User: What catches my eye at this site is a tryptophan, set in a strand beside a helix that offers a cysteine, a proline and an alanine. The target is the intraflagellar transport protein 22 homolog from Clupeocephala, and the binder is a 70-residue minibinder.
Target: MFKAKILFIGPSESGKTVLANFLSDTTENVGGEYRPTQGVRILEFESQPEGSGDNKKCEVELWDCSGDFKFESCWPALMKDSSGVVIIFNPDVPSHLKEIETWHSLFIASQGLQDNQCLLIAHHKPGSGVEDGRLPLATHLSRLPLIHSNLEEEPENVRQTFCRYLGNVVNTMSESREREEMSIIT
Starting binder: RPLVFFFDSDSGNVSPETRRRFINELIELFEEQREEYRKELKKASGEERRKIEEFIKEIEEVLEHLRRQQ

The predicted pose of the binder on its target:
């Protein structure tokens, strides 16, 4: 039984809240217009990580974090004991490609997270086609797992990829727990 | 102006335990920030001193709000 704290961060209006609602099966915001997150919104749900062995369920704390820098004073509390970080951005908005460098520096590099604890989601807005082209990402971002999200056309792919990512997170947590138990056991 | 604008506990499906944990983490964070500003206040003068006093007051208002939510 694992409980994973996963941060959803990135530029404002990148689709963080829509993806968070979809993955948590939250219906209150799914049918309405997007509203900017005011600070942070926490969604708790069960998910089944891919390849997690006999423990087929994980309790997920998904922290839907505002992309507005006016909340930066709270960011150290957002990062406390986080198990993973997901950066969401719109690949069709050039400024987002620049902005995610800052989000990586603030939330990933600062914590020293492993690459497999991190995920980039290039979220495509409704009505846009999915392009398979290469994104112009700097080296430190390009080595992170990256997926393209299109909830209108490929919603199951998004859920499957999140479960795979969660499996990587749970595996990292399992390794840390096992190491700690060995240091206690004589 | 405001150092902390919002924790939107009403729009999510957060458990009482997780909500309390986060509120306590925020209280600890802002208590540490207040102590840092108090150290800087001892070294400040003039306009810098007044600005630091305003930040401390804002932090105290945030802490009051957070403690009511515990």
């Amino acid at each position: 039984m694992f409980k994973a704290k996963i941060l959803f961060i990135g530029p404002s209006e990148s689709g963080k809240t829509v993806l968070a609602n979809f993955l948590s099966d939250t219906t209150e915001n799914v049918g309405g217009e997007y509203r900017p997150t005011q600070g942070v919104r926490i969604l708790e749900f069960e998910s089944q990580p891919e390849g997690s062995g006999d423990n087929k369920k994980c309790e997920v704390e998904l922290w839907d974090c505002s992309g507005d820098f006016k909340f930066e004073s709270c960011w150290p509390a957002l990062m406390k004991d986080s198990s993973g970080v997901v950066i969401i951005f719109n690949p069709d908005v050039p400024s987002h490609l620049k902005e995610i460098e800052t989000w990586h520096s603030l939330f990933i590099a600062s914590q020293g997270l492993q690459d497999n604890q991190c995920l980039l989601i290039a979220h495509h807005k409704p009505g846009s086609g999915v392009e398979d082209g290469r994104l112009p990402l700097a080296t430190h971002l390009s080595r992170l797992p990256l997926i393209h999200s299109n909830l209108e056309e490929e919603p199951e792919n998004v859920r499957q990829t999140f479960c795979r990512y969660l499996g990587n997170v749970v595996n990292t947590m399992s390794e840390s727990r096992e190491r700690e138990e060995m240091s206690i056991i004589t | 102006r405001p150092l902390v604008f919002f924790f939107d506990s009403d729009s999510g499906n957060v458990s009482p335990e997780t909500r309390r944990r986060f509120i306590n983490e925020l209280i600890e964070l802002f208590e540490e920030q207040r102590e840092e500003y108090r150290k800087e206040l001892k070294k400040a003068s003039g306009e810098e001193r007044r600005k630091i006093e305003e930040f401390i007051k804002e932090i105290e208002e945030v802490l009051e709000h957070l403690r009511r939510q515990q």
What holds the two together before any edit?

Expert: That tryptophan is the target's Trp63, and the binder's Phe22 packs on it, along with the target's Val40, Ala77 and Leu78. The binder's loop, residues 7 to 15, runs along the target's strand from Val40 to Glu44, while its second helix covers the target's helix around Cys74. Structures and binding effects here are all computed, none measured, so whether any design really binds is unknown. The starting binder is the first incumbent.

User: Take glutamine in place of Phe5 together with tryptophan in place of Phe6, both in the binder's first helix. Relative to the incumbent, is binding expected to rise or fall?

Expert: Neither; it likely stays unchanged, and the incumbent stays. Phe5 only grazes the target's Phe71, and Gln5 has no steady contact. Phe6 packs on the target's Gln38, whereas Trp6 packs on Gly39 and Phe71. The binder's Asp8 loses its backbone pairing with Val40, so gains and losses may offset.

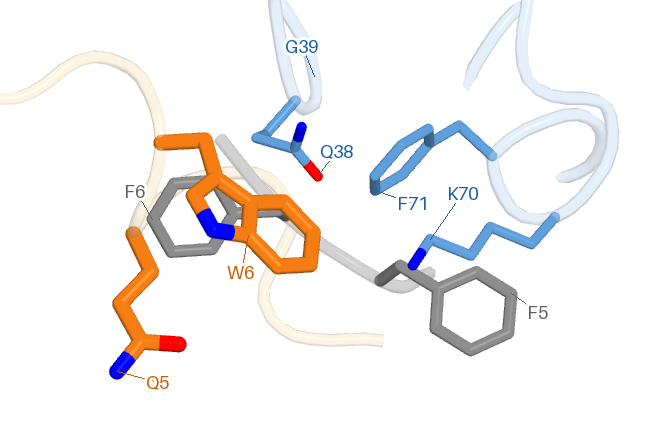
Glutamine in place of Phe5 and tryptophan in place of Phe6, with old side chains gray, new ones orange, and the target's Gln38, Gly39, Lys70 and Phe71 blue. These views use one predicted model apiece and draw its polar contacts as dashes; the discussion ignores those that don't recur across predictions.

User: Next, methionine in place of Val14, in the loop, with glutamate in place of Lys42, far along the second helix. How would you describe the impact on binding?

Expert: Negligible, most likely, so the incumbent is kept. Val14 packs on the target's Ile42; Met14 does too, and adds a backbone hydrogen bond there. Position 42 has no steady target contact with either residue. Swapping one greasy side chain for another probably preserves the character of this contact.

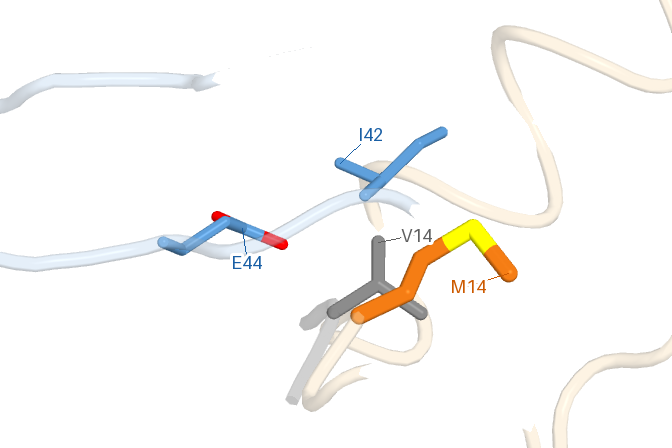
Methionine in place of Val14, near the target's Ile42 and Glu44.

User: If we swap in glutamate for Phe6 and tyrosine for Ser15, does the binder hold onto the target any differently?

Expert: Yes, it is predicted to lose hold, and the incumbent stays. Glu6 still packs on the target's Gln38, as Phe6 does. Ser15 hydrogen-bonds to the target's Glu44 through both backbone and side chain; Tyr15 keeps the backbone bond but only packs with its side chain. The binder's Asn13 also loses its backbone pairing with Ile42. One possible reason is the lost polar partner for Glu44, but the two edits can't be separated.

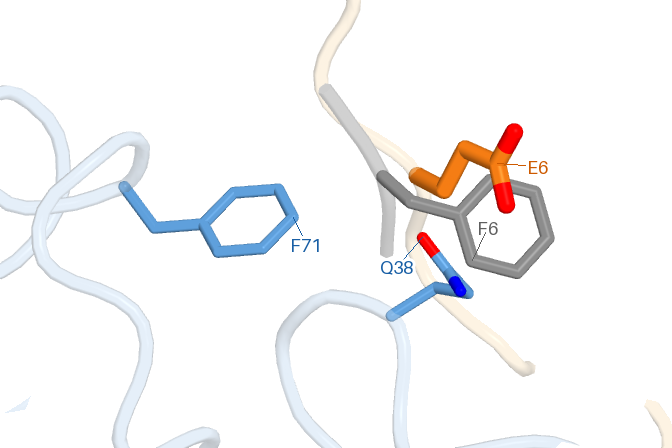
Glutamate in place of Phe6, near the target's Gln38 and Phe71.

User: Would glutamate in place of Ser11, in the loop, hurt how the binder sticks?

Expert: No, there is likely no real effect, and the incumbent remains. Ser11 packs on the target's Arg41, and so does Glu11. The opposite charges look inviting, yet no salt bridge appears in the model, which may be why nothing is gained.

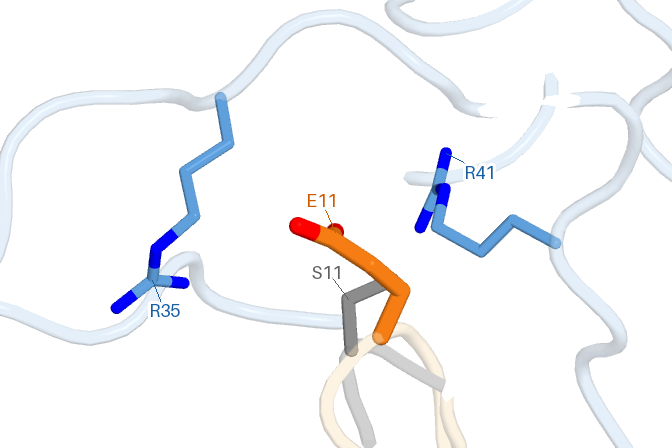
Glutamate in place of Ser11, near the target's Arg35 and Arg41.

User: If arginine took the place of Thr18, at the start of the second helix, would the binder lose grip?

Expert: Yes, its grip is predicted to loosen, so the edit is dropped. Thr18 hydrogen-bonds to the target's Lys3, Glu44 and Glu61 and packs on Ile42. Arg18 keeps only a glancing touch on Glu44, the pose shifts, and Asn13 loses its backbone pairing with Ile42. A likely reason is that a large positive side chain sits poorly where Lys3 is a neighbor.

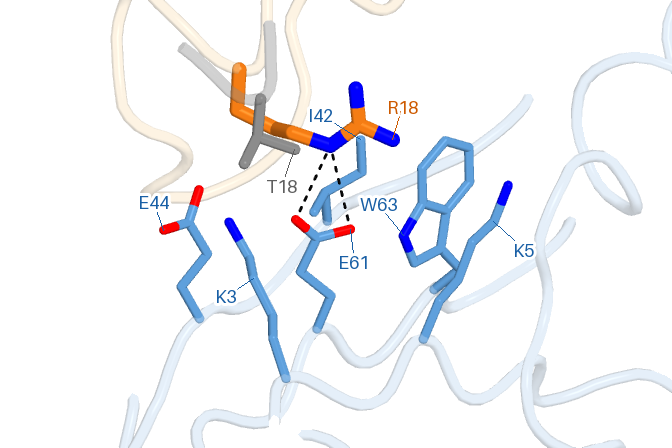
Arginine in place of Thr18, near the target's Lys3, Lys5, Ile42, Glu44, Glu61 and Trp63.

User: Would leucine in place of Phe5 be considered an affinity-maturing change?

Expert: No, predicted affinity stays flat, and so does the incumbent's standing. Phe5 merely brushes the target's Phe71; Leu5 packs on Cys74 instead. The binder's Asp8 gives up its backbone pairing with Val40, and Thr18 its hydrogen bond to Glu61, which may cancel the gain.

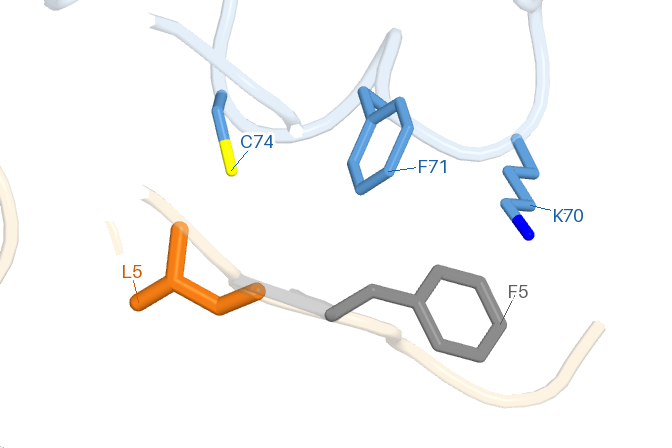
Leucine in place of Phe5, near the target's Lys70, Phe71 and Cys74.

User: Now arginine in place of Ser15. Is it expected to raise or lower binding relative to the incumbent?

Expert: Neither; binding likely stays as it is, with the incumbent unchanged. Arg15 keeps the backbone hydrogen bond to the target's Glu44 and replaces the serine side chain's bond with salt bridges to Glu44 and Glu59. It also comes close to Lys3, and that like-charge repulsion may offset the attraction.

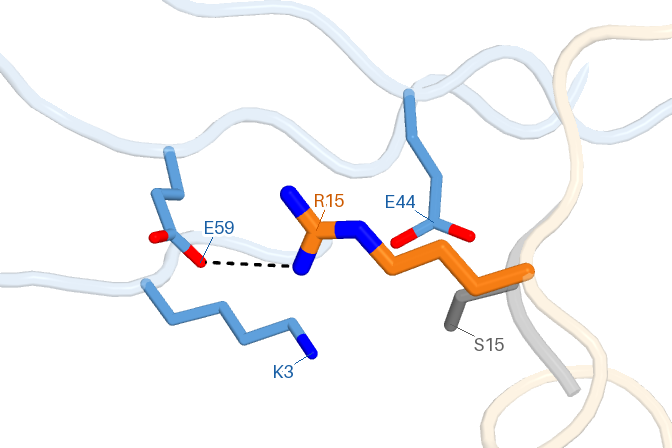
Arginine in place of Ser15, near the target's Lys3, Glu44 and Glu59.

User: What about leucine in place of Asp8 along with tyrosine in place of Thr18? How would you describe the impact?

Expert: Negligible, most likely, so neither edit is carried forward. Asp8 pairs with the target's Val40 through its backbone, and Leu8 barely reaches that residue. Tyr18 keeps only a light touch on Glu44. The pose shifts: Asn13 and Val14 lose contacts on the strand, while the binder's Leu26 now packs on Trp63 and Phe22 on Ile42. The new greasy contacts may make up for the lost ones.

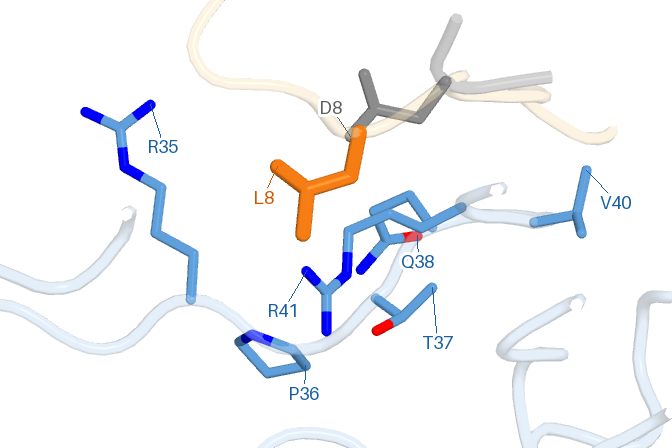
Leucine in place of Asp8, near the target's Arg35, Pro36, Thr37, Gln38, Val40 and Arg41.

User: Does a variant with isoleucine in place of Phe5 hold on any differently?

Expert: Not really; the prediction is the same as before, and the incumbent stays. Phe5 touches the target's Phe71 only lightly, and Ile5 has no steady contact at all. With so little to lose at this position, a flat result is unsurprising.

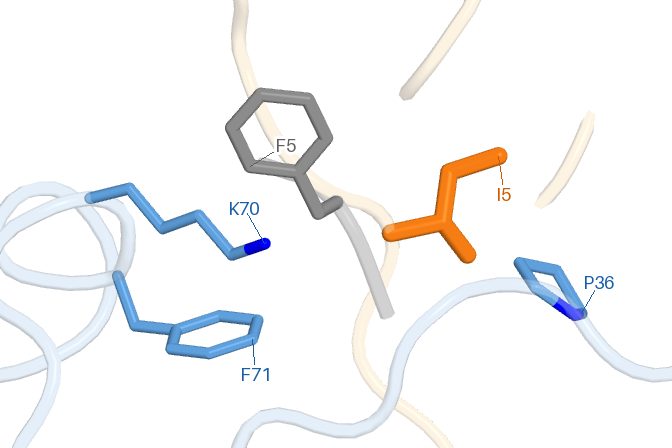
Isoleucine in place of Phe5, near the target's Pro36, Lys70 and Phe71.

User: Would glutamate in place of Phe5 plus arginine in place of Asn13, in the loop, hurt binding?

Expert: No, it should help, according to the prediction, and this variant becomes the incumbent. Asn13 pairs with the target's Ile42 through its backbone, and its side chain bonds to the backbone of Glu44. Arg13 keeps both, and its side chain also reaches the backbone of Ser24 and hydrogen-bonds to Thr26. Glu5 makes only faint contacts. Arginine's longer, polar side chain plausibly matters most, though the pair was not split.

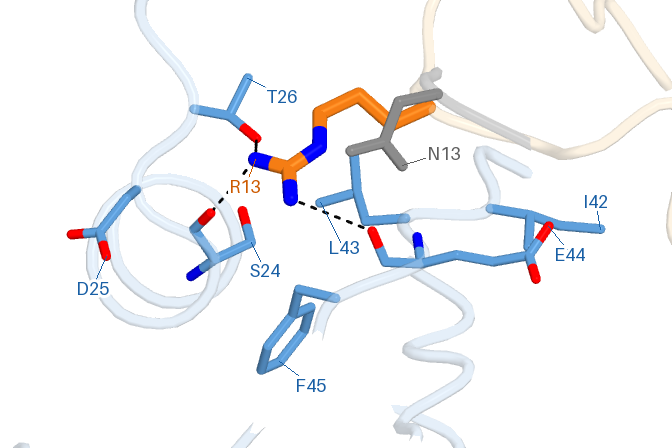
Arginine in place of Asn13, near the target's Ser24, Asp25, Thr26, Ile42, Leu43, Glu44 and Phe45.

User: On that new incumbent, put leucine in place of Pro2, near the start of the chain, and leucine in place of Gln69, near its end. Would it lose grip?

Expert: Yes, its grip is predicted to loosen by a large margin, so the incumbent stays. The contacts don't explain it: Leu2 packs on the target's Lys70 just as Pro2 does, and position 69 has no steady target contact before or after.

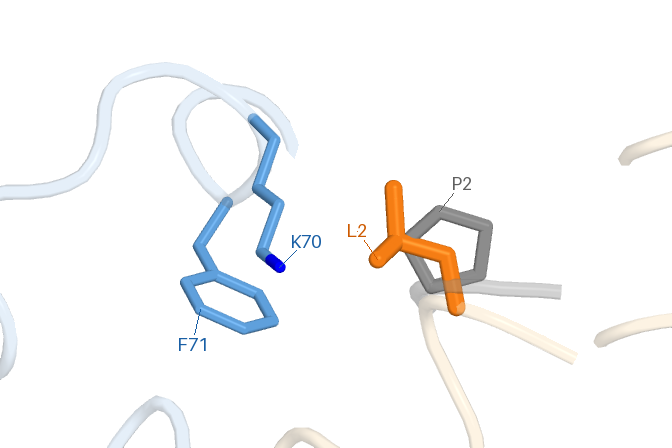
Leucine in place of Pro2, near the target's Lys70 and Phe71.

User: Would tyrosine in place of Pro2 with valine in place of Phe6 be an affinity-maturing change?

Expert: No, it is predicted to erode affinity, again heavily, and the incumbent is kept. Tyr2 still packs on the target's Lys70. In the incumbent, Phe6 packs on Gly39, Val40, Phe71, Cys74 and Leu78; Val6 keeps only Phe71 and Cys74, and loses a backbone bond to Gly39. Valine is probably too small to cover the same surface, though the Pro2 edit may share the blame.

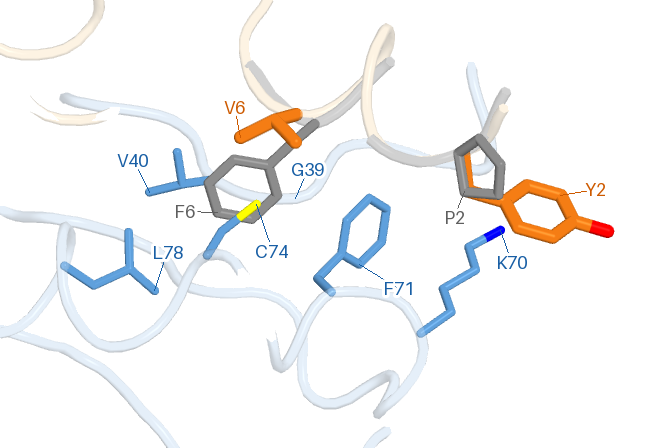
Tyrosine in place of Pro2 and valine in place of Phe6, near the target's Gly39, Val40, Lys70, Phe71, Cys74 and Leu78.

User: Consider leucine in place of Glu5 and leucine in place of Phe30, in the second helix. Is binding expected to rise or fall?

Expert: It falls, most likely, and the incumbent stays. Leu5 barely meets the target's Gln38, much as Glu5 barely meets Thr37 and Gly39. Phe30 packs on Cys74, but Leu30 has no steady contact. The binder's Phe6 also loses its backbone bond to Gly39 and its packing on Phe71. The smaller side chain at position 30 may fall short, but the edits came together.

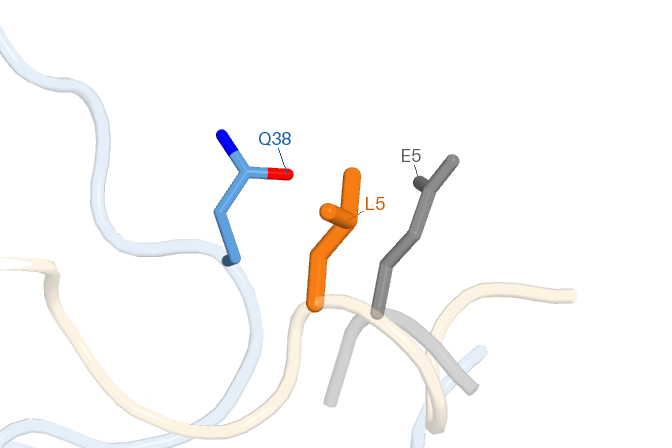
Leucine in place of Glu5, near the target's Gln38.

User: How would you describe the impact of phenylalanine in place of Leu3, in the first helix, with isoleucine in place of Arg13?

Expert: Negative, most likely, so both edits are left behind. Phe3 and Leu3 each touch the target lightly. Arg13 has hydrogen bonds to Ser24, Thr26, Ile42 and Glu44; Ile13 has none, only packing on Thr26 and Leu43. A greasy side chain can't replace those polar contacts, which probably contributes, although Phe3 isn't ruled out.

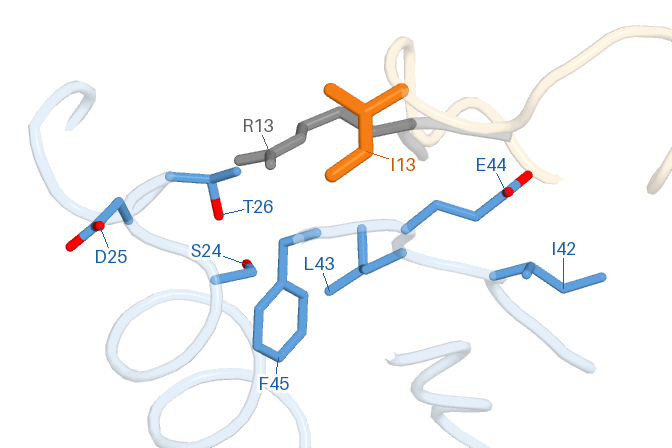
Isoleucine in place of Arg13, near the target's Ser24, Asp25, Thr26, Ile42, Leu43, Glu44 and Phe45.

User: If we swap in tyrosine for Phe7, where the loop begins, and lysine for Ser11, does the hold change?

Expert: Not really; the predicted hold is the same, and the incumbent stands. Tyr7 packs on the target's Val40 and Ile42 exactly as Phe7 does. Lys11 packs on Arg35 and Arg41, but its charge matches theirs, which may cancel the benefit of the extra contact.

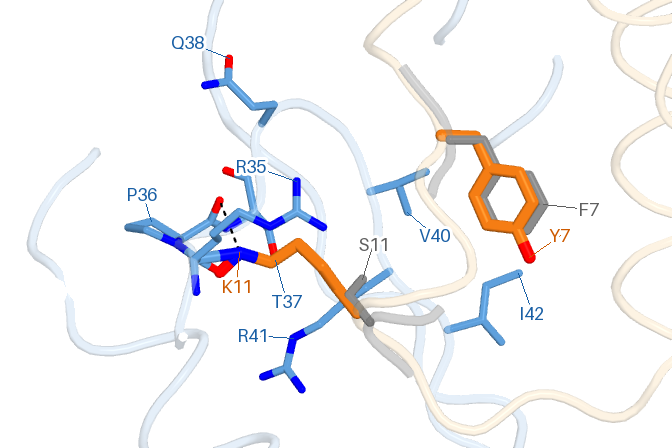
Tyrosine in place of Phe7 and lysine in place of Ser11, near the target's Arg35, Pro36, Thr37, Gln38, Val40, Arg41 and Ile42.

User: Would valine in place of Leu3 and methionine in place of Arg21, in the second helix, hurt how the binder sticks?

Expert: Yes, it's predicted to hurt, and the incumbent is retained. Val3 packs on the target's Cys74, slightly firmer than Leu3's light touches. Arg21 forms a salt bridge with Glu61; Met21 has no steady contact. Losing that charge pairing is the likelier cause, but the variant doesn't isolate it.

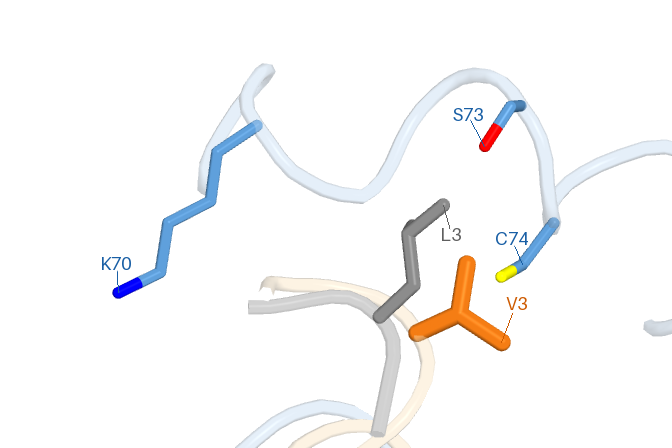
Valine in place of Leu3, near the target's Lys70, Ser73 and Cys74.

User: If tryptophan took the place of Phe7, would the binder lose grip?

Expert: No, its grip is predicted to tighten, and this variant becomes the incumbent. Trp7 packs on the target's Val40 and Ile42, the same pair Phe7 covers. The binder's Phe22 gains packing on Ile42, while Thr18 loses its own there and Leu26 loses Ala77. This is a single edit, so the gain belongs to it. The larger aromatic surface against two greasy residues is a plausible reason, and it fits tyrosine, closer to phenylalanine in size, showing no clear change in its paired variant.

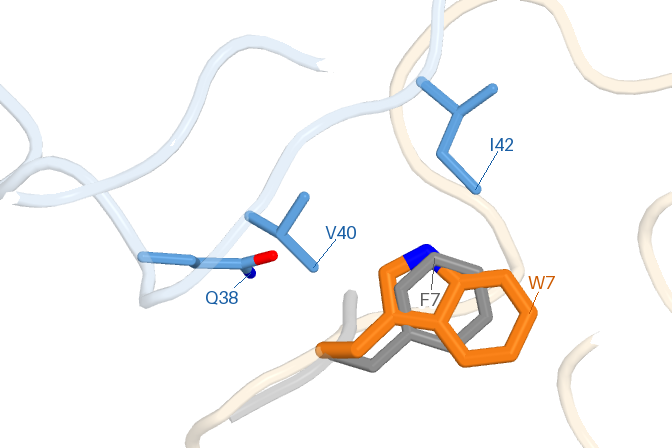
Tryptophan in place of Phe7, near the target's Gln38, Val40 and Ile42.

User: Which design finishes as the best overall?

Expert: The last incumbent, with glutamate at position 5, tryptophan at 7 and arginine at 13. It is predicted to bind better than the starting binder, through an interface modelled with confidence.
Final binder: RPLVEFWDSDSGRVSPETRRRFINELIELFEEQREEYRKELKKASGEERRKIEEFIKEIEEVLEHLRRQQ

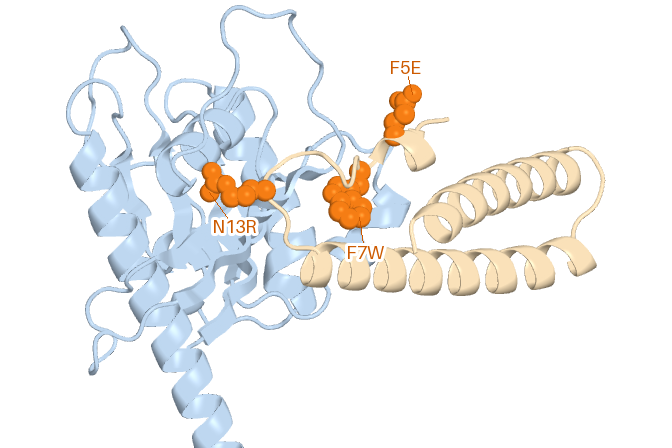
The whole final complex, target pale blue and binder pale orange, with the side chains that differ from the start as orange spheres.

User: So what does this target want from a binder?

Expert: The predictions favor a loop that follows the strand from Val40 to Glu44. Position 7 wants a broad aromatic side chain over Val40 and Ile42, with tryptophan the best tried. Position 13 seems to want a long, polar one, such as arginine, that reaches Ser24, Thr26 and Glu44. Position 15 does well with a side chain that bonds to Glu44: serine and arginine come out level, while tyrosine appears only in a weaker pair.

In the second helix, the predictions favor keeping Arg21 opposite Glu61, and an aromatic residue at position 30 against Cys74, though both lessons come from paired edits. Phe22, never edited, covers Trp63. Arginine at position 18 is best avoided.

In the first helix, position 6 seems to want a bulky aromatic side chain, since the variants with glutamate and valine there both fall. Pro2 is worth keeping: both variants that replace it drop sharply, for reasons the contacts don't show. Positions 5 and 11 look forgiving, so they are weak places to seek gains. Losing Asp8's backbone pairing with Val40 is no reliable warning either, because it also happens in a variant predicted to improve.